Substitutions in a minibinder for a Bacillaceae SCP2 protein

The site on this SCP2 sterol-binding domain-containing protein from Bacillaceae posed a problem of mixed chemistry. Its largely helical surface placed leucine, isoleucine and tyrosine side chains among charged ones, so a binder had to cover nonpolar surface while leaving the charges either paired or in water.

Target sequence: MIETVQAFIQSVSNRPHVLLLIENVELTIDFIMKEESITLLLKNGEIFLADNGNQNSNKYSMRGEPGSLKDLVEGREKLRTLIIRGELQFSAPIRTLLLLEAFFYLGKTEPLFAKIS

Starting minibinder, 92 residues: SAADEAIKVLDGNLSFAMSTPGVEPEDVKSVIIGMLKVYMAFVEDPNYPVSKLKKMLKKLKKIMKKYGKKLSKDVKKRLDKMEKLLKKKIAQ

The predicted pose of the binder on its target:
């Protein structure tokens, strides 16, 4: 799972229009799985891996199986779809939910015009 | 394209937010500001097709017509600024 998140950070760093979505944002996302957790910090147009134990004023948790979180981060499934199917547990204000859905989906969306065939 | 996909996602987010009971003005403002930031990136692209700029302009006009009375003055000013930029770029 950590490799998938690291690949996402590399991919989204090459997509400045996606990074604009988090330009004025500061929030922490914990991906919580049975045997591991991964913490992301989204801060003012940048994204980092962070240690657990950060202050929790803007902290959110996404809980689910590693495969479901991988589907989210790799852009195969939208956040709301995974929540509705019961594959991820996540609660946030609607502006945060929609922001994160767009961010993860567009961050791994193919950057080139490759859908012609 | 990646641009078309981004626009579709952000338009869908706005429609969802505006149709959700109990949504707060700050949620709608946040969604519109995010949409406009992404639109600006494509307006500033000299190679972005005029036909797609026209589609963006049409969507902005629909947003203002459909939701304008529910939007704050600040949000309406941001939408109006983007509309003027789109018209100017389309006309060149």
């Amino acid at each position: 799972m950590i490799e998938t998140v690291q690949a996402f950070i590399q991919s989204v760093s090459n997509r400045p229009h996606v990074l604009l979505l988090i330009e004025n944002v500061e929030l922490t996302i914990d991906f919580i799985m049975k045997e591991e957790s991964i913490t992301l910090l989204l801060k003012n147009g940048e994204i980092f891996l962070a240690d657990n134990g950060n202050q929790n004023s803007n902290k959110y948790s996404m809980r689910g199986e590693p495969g479901s979180l991988k589907d989210l981060v790799e852009g195969r499934e939208k956040l709301r779809t995974l929540i509705i199917r019961g594959e991820l547990q996540f609660s946030a204000p609607i502006r945060t939910l929609l922001l994160l859905e767009a961010f993860f989906y567009l961050g791994k969306t193919e950057p080139l015009f490759a859908k012609i065939s | 394209s990646a641009a078309d996909e981004a626009i579709k996602v952000l338009d869908g987010n706005l429609s969802f937010a505006m149709s959700t009971p109990g949504v707060e003005p700050e949620d709608v403002k946040s969604v519109i500001i995010g949409m406009l930031k992404v639109y600006m990136a494509f307006v500033e692209d000299p190679n972005y097709p005029v036909s797609k700029l026209k589609k963006m302009l049409k969507k902005l006009k629909k947003i203002m017509k459909k939701y304008g009375k529910k939007l704050s003055k600040d949000v309406k000013k941001r939408l109006d600024k983007m509309e003027k930029l789109l018209k100017k770029k389309i006309a060149q």

All structures were modeled, and every effect on binding was predicted from them rather than measured. The binder met the target mainly through its first two helices. Each candidate carried substitutions in the binder and was compared with the reference, the best design up to that point.

1. Val9Ala/Asp27Ile changed both helices. Val9 in helix 1 had rested against target Ala102, Tyr105 and Leu106, while Asp27 in helix 2 had touched target Ile94 and formed a salt bridge with Arg95. The candidate ranked far lower, and no reliable binding pose emerged. Reduced nonpolar packing, the missing charge pair or both could have been responsible.

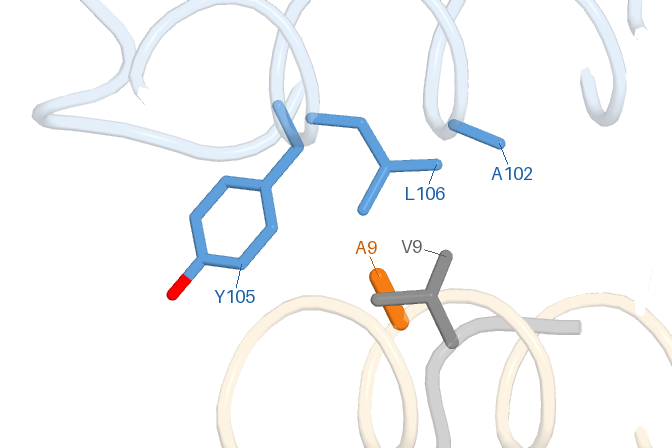
Val9Ala beside target Ala102, Tyr105 and Leu106, with the old side chain in gray, the new one in orange and target residues in blue. Each close-up shows one of several predicted models, with close polar atoms joined by dashes; the description keeps to bonds found in a majority of the models.

2. Ala17Trp/Thr20Val replaced a helix 1 alanine that grazed target Ile94 and Leu98, and a loop threonine that lay against the same Ile94. Predicted affinity fell, and the binder could not be placed with confidence. Tryptophan may have been too bulky, although its effect was not separated from the valine's.

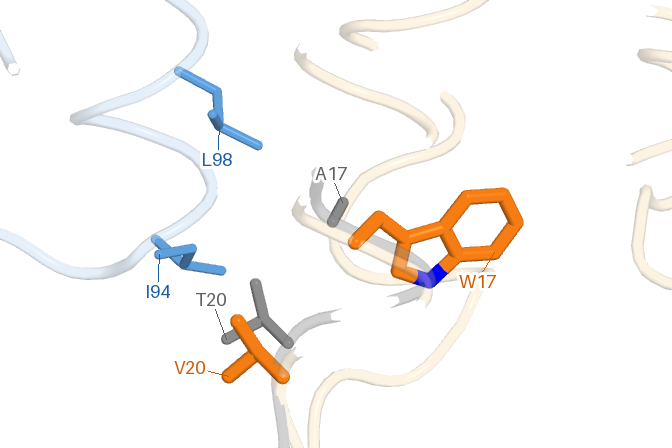
Ala17Trp/Thr20Val with target Ile94 and Leu98.

3. Phe16Tyr/Asp27Met added a hydroxyl to the helix 1 ring that contacted target Arg80, Ile94 and Leu98, and exchanged the acidic partner of target Arg95 for a neutral side chain. This candidate ranked far below the reference. Its pose was uncertain; loss of the salt bridge was a plausible cause, but the pair did not isolate it.

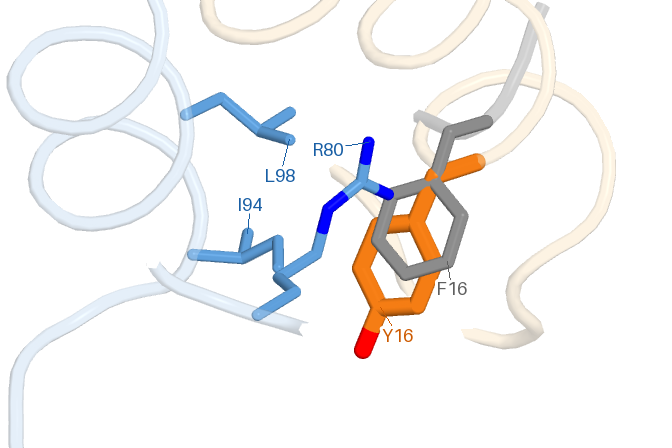
Phe16Tyr with target Arg80, Ile94 and Leu98.

4. Phe42Tyr altered a helix 2 ring that sat against target His17. Predicted affinity fell. The tyrosine contacted target Leu112 instead, suggesting that accommodating the hydroxyl drew the ring away from a useful contact.

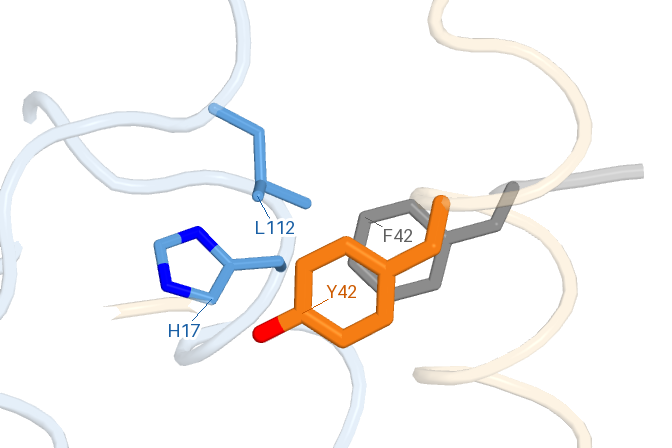
Phe42Tyr with target His17 and Leu112.

5. Ala2Gly/Ala41Ile changed two lightly engaged alanines: Ala2 in helix 1 brushed target Glu110, and Ala41 in helix 2 brushed target His17 and Leu20. The pair ranked lower and gave no dependable pose. Glycine may have loosened the start of its helix, or the branched isoleucine may have crowded the target.

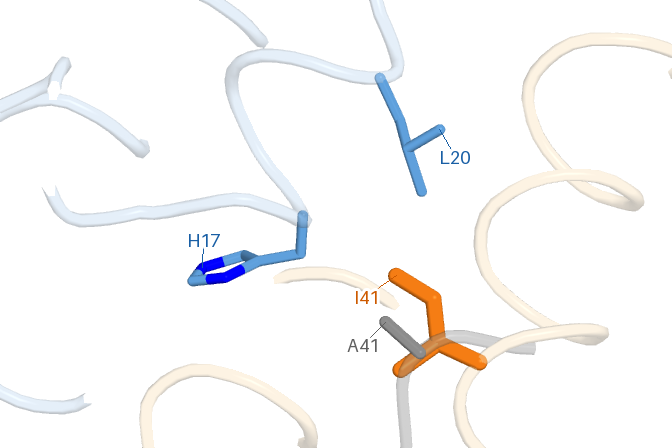
Ala41Ile with target His17 and Leu20.

6. Val23Thr/Met56Ile involved a loop valine in marginal contact with target Ile94 and a helix 3 methionine with no consistent target contact. The candidate ranked higher and became the reference. Thr23 still only grazed target Ile94, and Ile56 stayed out of the interface, so the contacts did not explain the gain.

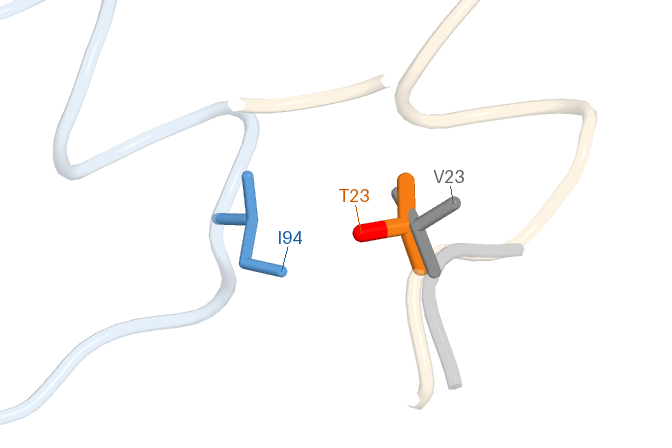
Val23Thr with target Ile94.

7. Ala17Pro replaced the helix 1 alanine at the fringe of target Ile94 and Leu98. Predicted affinity fell sharply, with no reliable pose. Proline lacks the backbone amide hydrogen that helices use for hydrogen bonding, and it probably distorted the segment carrying the neighboring binder Phe16.

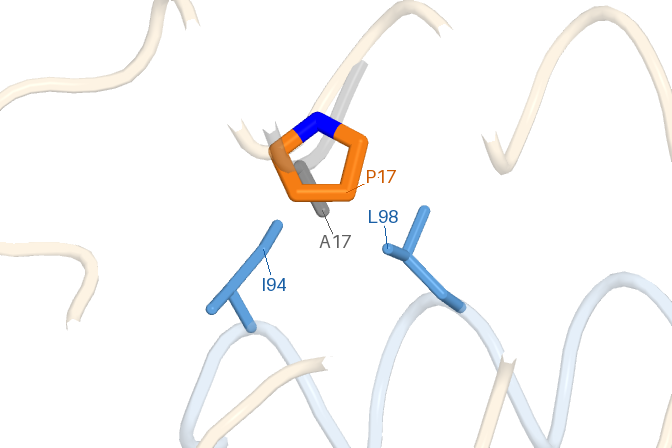
Ala17Pro with target Ile94 and Leu98.

8. Ala2Arg/Asp27His changed Ala2, which had no lasting target contact in this reference, and the aspartate paired with target Arg95. The candidate ranked far lower, and its placement was unresolved. Histidine could not supply a negative charge, a loss shared with the earlier Asp27 substitutions, though each had come with a second change.

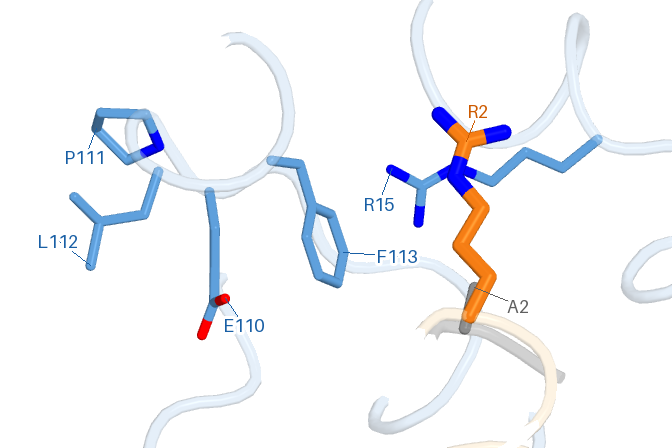
Ala2Arg with target Arg15, Glu110, Pro111, Leu112 and Phe113.

9. Phe16Tyr/Glu44Asn modified the ring lying against target Arg80 and Leu98, along with a helix 2 glutamate that had no regular target partner. Predicted affinity rose, and both substitutions were carried forward. Tyr16 kept the same partners and Asn44 acquired none, leaving the gain unexplained by contacts. Because tyrosine was tolerated here, Asp27Met became the likelier cause of the fall in candidate 3.

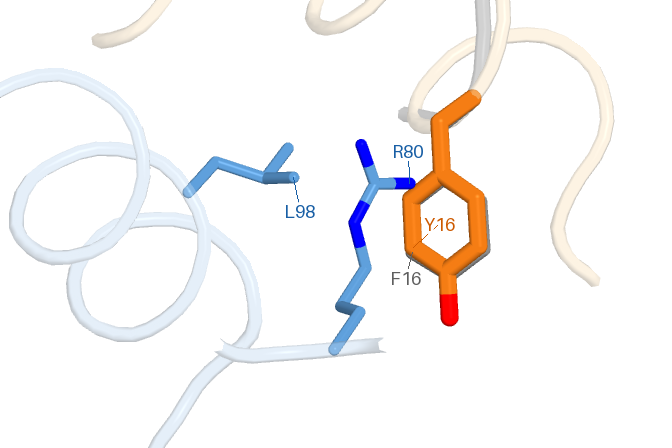
Phe16Tyr with target Arg80 and Leu98.

10. Tyr16Asp put a short acid in place of the ring that contacted target Arg80 and Leu98. It ranked lower. Asp16 formed a salt bridge with target Arg80 but lost Leu98, while binder Asp27 gained contact with target Ile94. Aromatic packing was apparently worth more here than a new charge pair.

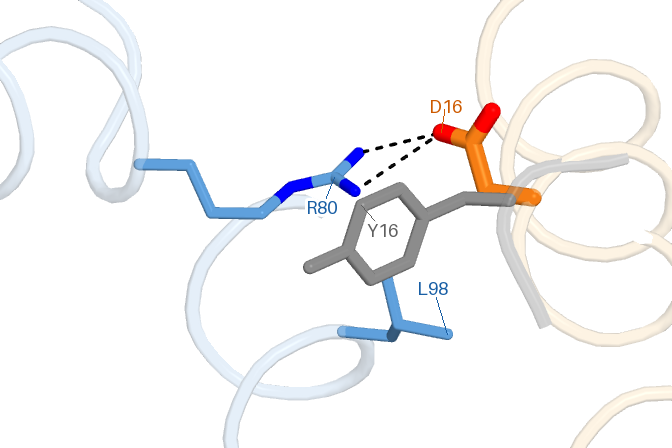
Tyr16Asp with target Arg80 and Leu98.

11. Asp27Glu lengthened the acid paired with target Arg95 by one methylene group. Predicted affinity fell. Glu27 still touched that arginine and made hydrogen bonds to the backbone of target Ile94 and Arg95, but the salt bridge was gone. The position of the charge therefore seemed to matter, with aspartate providing the better reach.

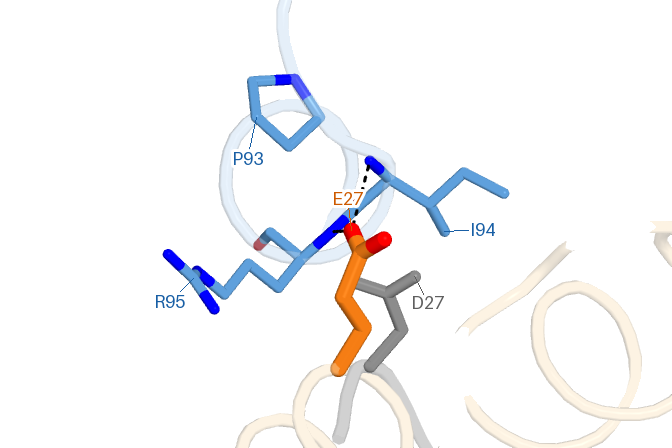
Asp27Glu with target Pro93, Ile94 and Arg95.

12. Ser1Gln enlarged the binder's first residue, which had made only glancing contact with target Lys115. The candidate ranked lower. Glutamine found no stable partner, and so small a change in contacts offered no clear explanation.

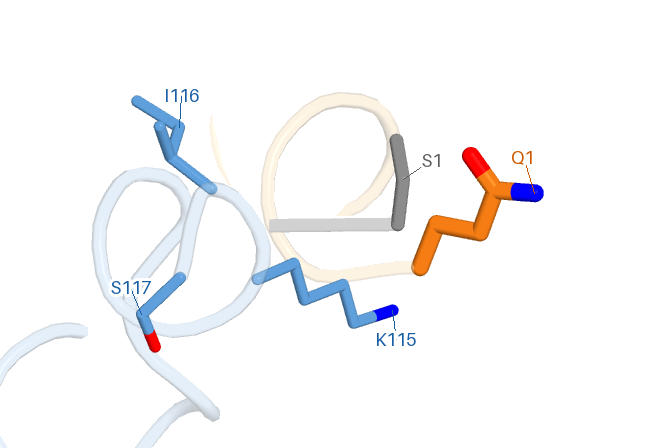
Ser1Gln with target Lys115, Ile116 and Ser117.

13. Asp45Asn turned an acid into an amide in the loop after helix 2, where the aspartate had no persistent target contact. Predicted affinity rose, making this the new reference. Asn45 formed a hydrogen bond to the backbone of target Leu112. Elsewhere, binder Ala2 settled against target His17 and Glu110, and binder Glu5 against target Lys108. An amide can donate a hydrogen bond where a carboxylate cannot, which may have helped seat this end of the binder.

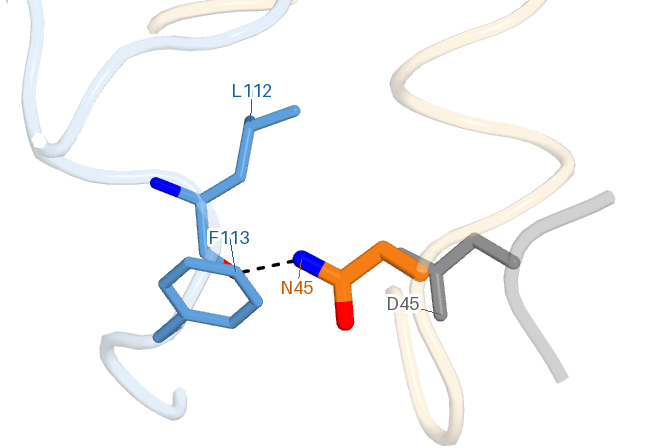
Asp45Asn with target Leu112 and Phe113.

14. Val38Ile/Asn45Gln enlarged both a helix 2 valine nestled among target His17, Leu21 and Leu106 and the asparagine bonded to target Leu112. The candidate ranked far lower. Ile38 retained only target Leu21, and Gln45 lost the hydrogen bond, merely skimming target Leu112, Phe113 and Ala114. Binder Lys37 gained packing against target Glu23, but binder Ala2 lost target His17 and Glu110, and binder Glu5 lost its hydrogen bond to target Tyr105. Either larger side chain might have disturbed a close fit.

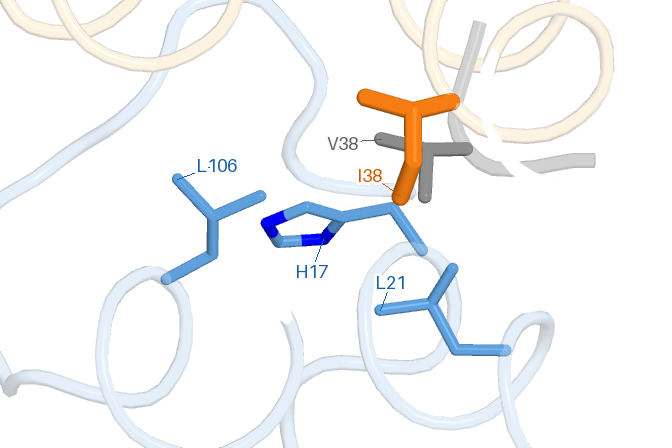
Val38Ile with target His17, Leu21 and Leu106.

15. Glu5Arg/Ala41Leu reversed a charge in helix 1 and enlarged the alanine resting on target His17. Glu5 had made a hydrogen bond to target Tyr105, a salt bridge with Lys108 and contact with Thr109. Predicted affinity fell steeply. Arg5 bonded to the backbone of target Gly75 and Tyr105 and touched Tyr105, Leu106 and Thr109, while Leu41 reached target Pro16, His17, Leu20, Leu112 and Phe113. However, the salt bridge disappeared, binder Ala2 lost target His17 and Thr109, and binder Val38 lost target Leu21. The new contacts probably came at the expense of better ones.

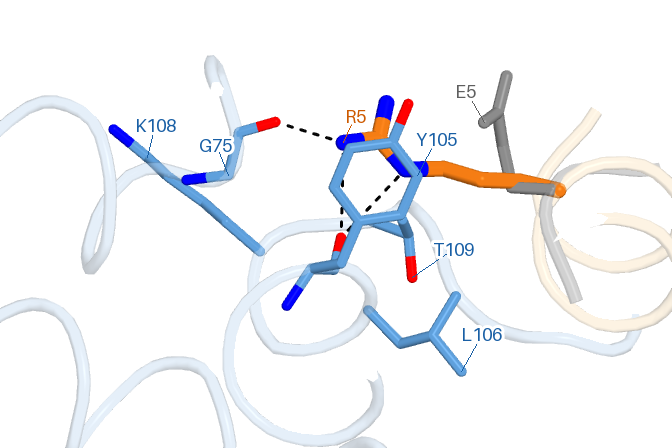
Glu5Arg with target Gly75, Tyr105, Leu106, Lys108 and Thr109.

16. Glu5Leu/Ala41Ser made the partner of target Tyr105 and Lys108 nonpolar and added a hydroxyl to the alanine beside target His17. This pair ranked lower. Leu5 lay against target Tyr105, Leu106 and Thr109 without the glutamate's polar bonds, and Ser41 only grazed target His17 and Leu20. Binder Asp27 gained a hydrogen bond to the backbone of target Arg95, and binder Tyr48 met target Phe113, but binder Ala2 lost target His17, Thr109 and Glu110. Removing the acid may again have been costly, although the serine could also have contributed.

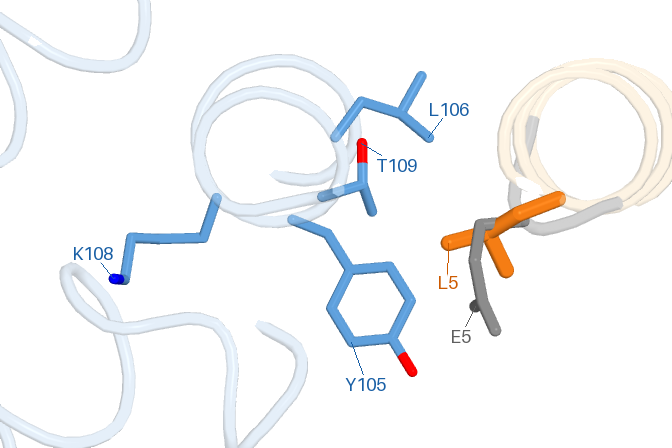
Glu5Leu with target Tyr105, Leu106, Lys108 and Thr109.

The best design was candidate 13, which carried Val23Thr/Met56Ile, Phe16Tyr/Glu44Asn and Asp45Asn. It ranked far higher than the starting design, and its interface was predicted with confidence.

Final sequence: SAADEAIKVLDGNLSYAMSTPGTEPEDVKSVIIGMLKVYMAFVNNPNYPVSKLKKILKKLKKIMKKYGKKLSKDVKKRLDKMEKLLKKKIAQ

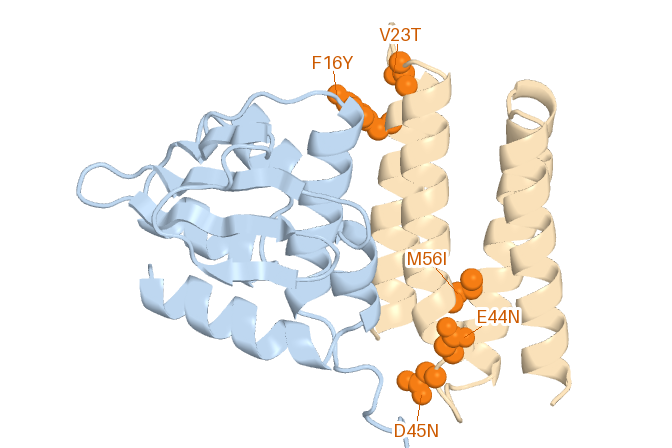
The whole final complex, with the target in pale blue, the binder in pale orange and side chains that differ from the start as orange spheres.

The predictions favored a binder with closely fitted nonpolar packing. In helix 1, that meant an aromatic ring at position 16 against target Arg80, Ile94 and Leu98, with compact Ala6 and Val9 by target Leu106. In helix 2, Val38, a small Ala41 and Phe42 gathered around target His17. Binder Asn13, bonded to the backbone of target Leu98, and binder Lys37, paired with target Glu23, also belonged to the interface, but like Ala6 were never varied.

Around that packing, the predictions favored polar groups of a particular length and charge: aspartate at 27 for target Arg95, glutamate at 5 for target Tyr105 and Lys108, and asparagine at 45 for the backbone of target Leu112. Single substitutions argued against glutamine at binder position 1, aspartate at 16, proline at 17, glutamate at 27 and tyrosine at 42. Paired substitutions argued, less conclusively, against removing the acids at 5 and 27, shrinking Val9, or adding bulk at 17, 38, 41 and 45.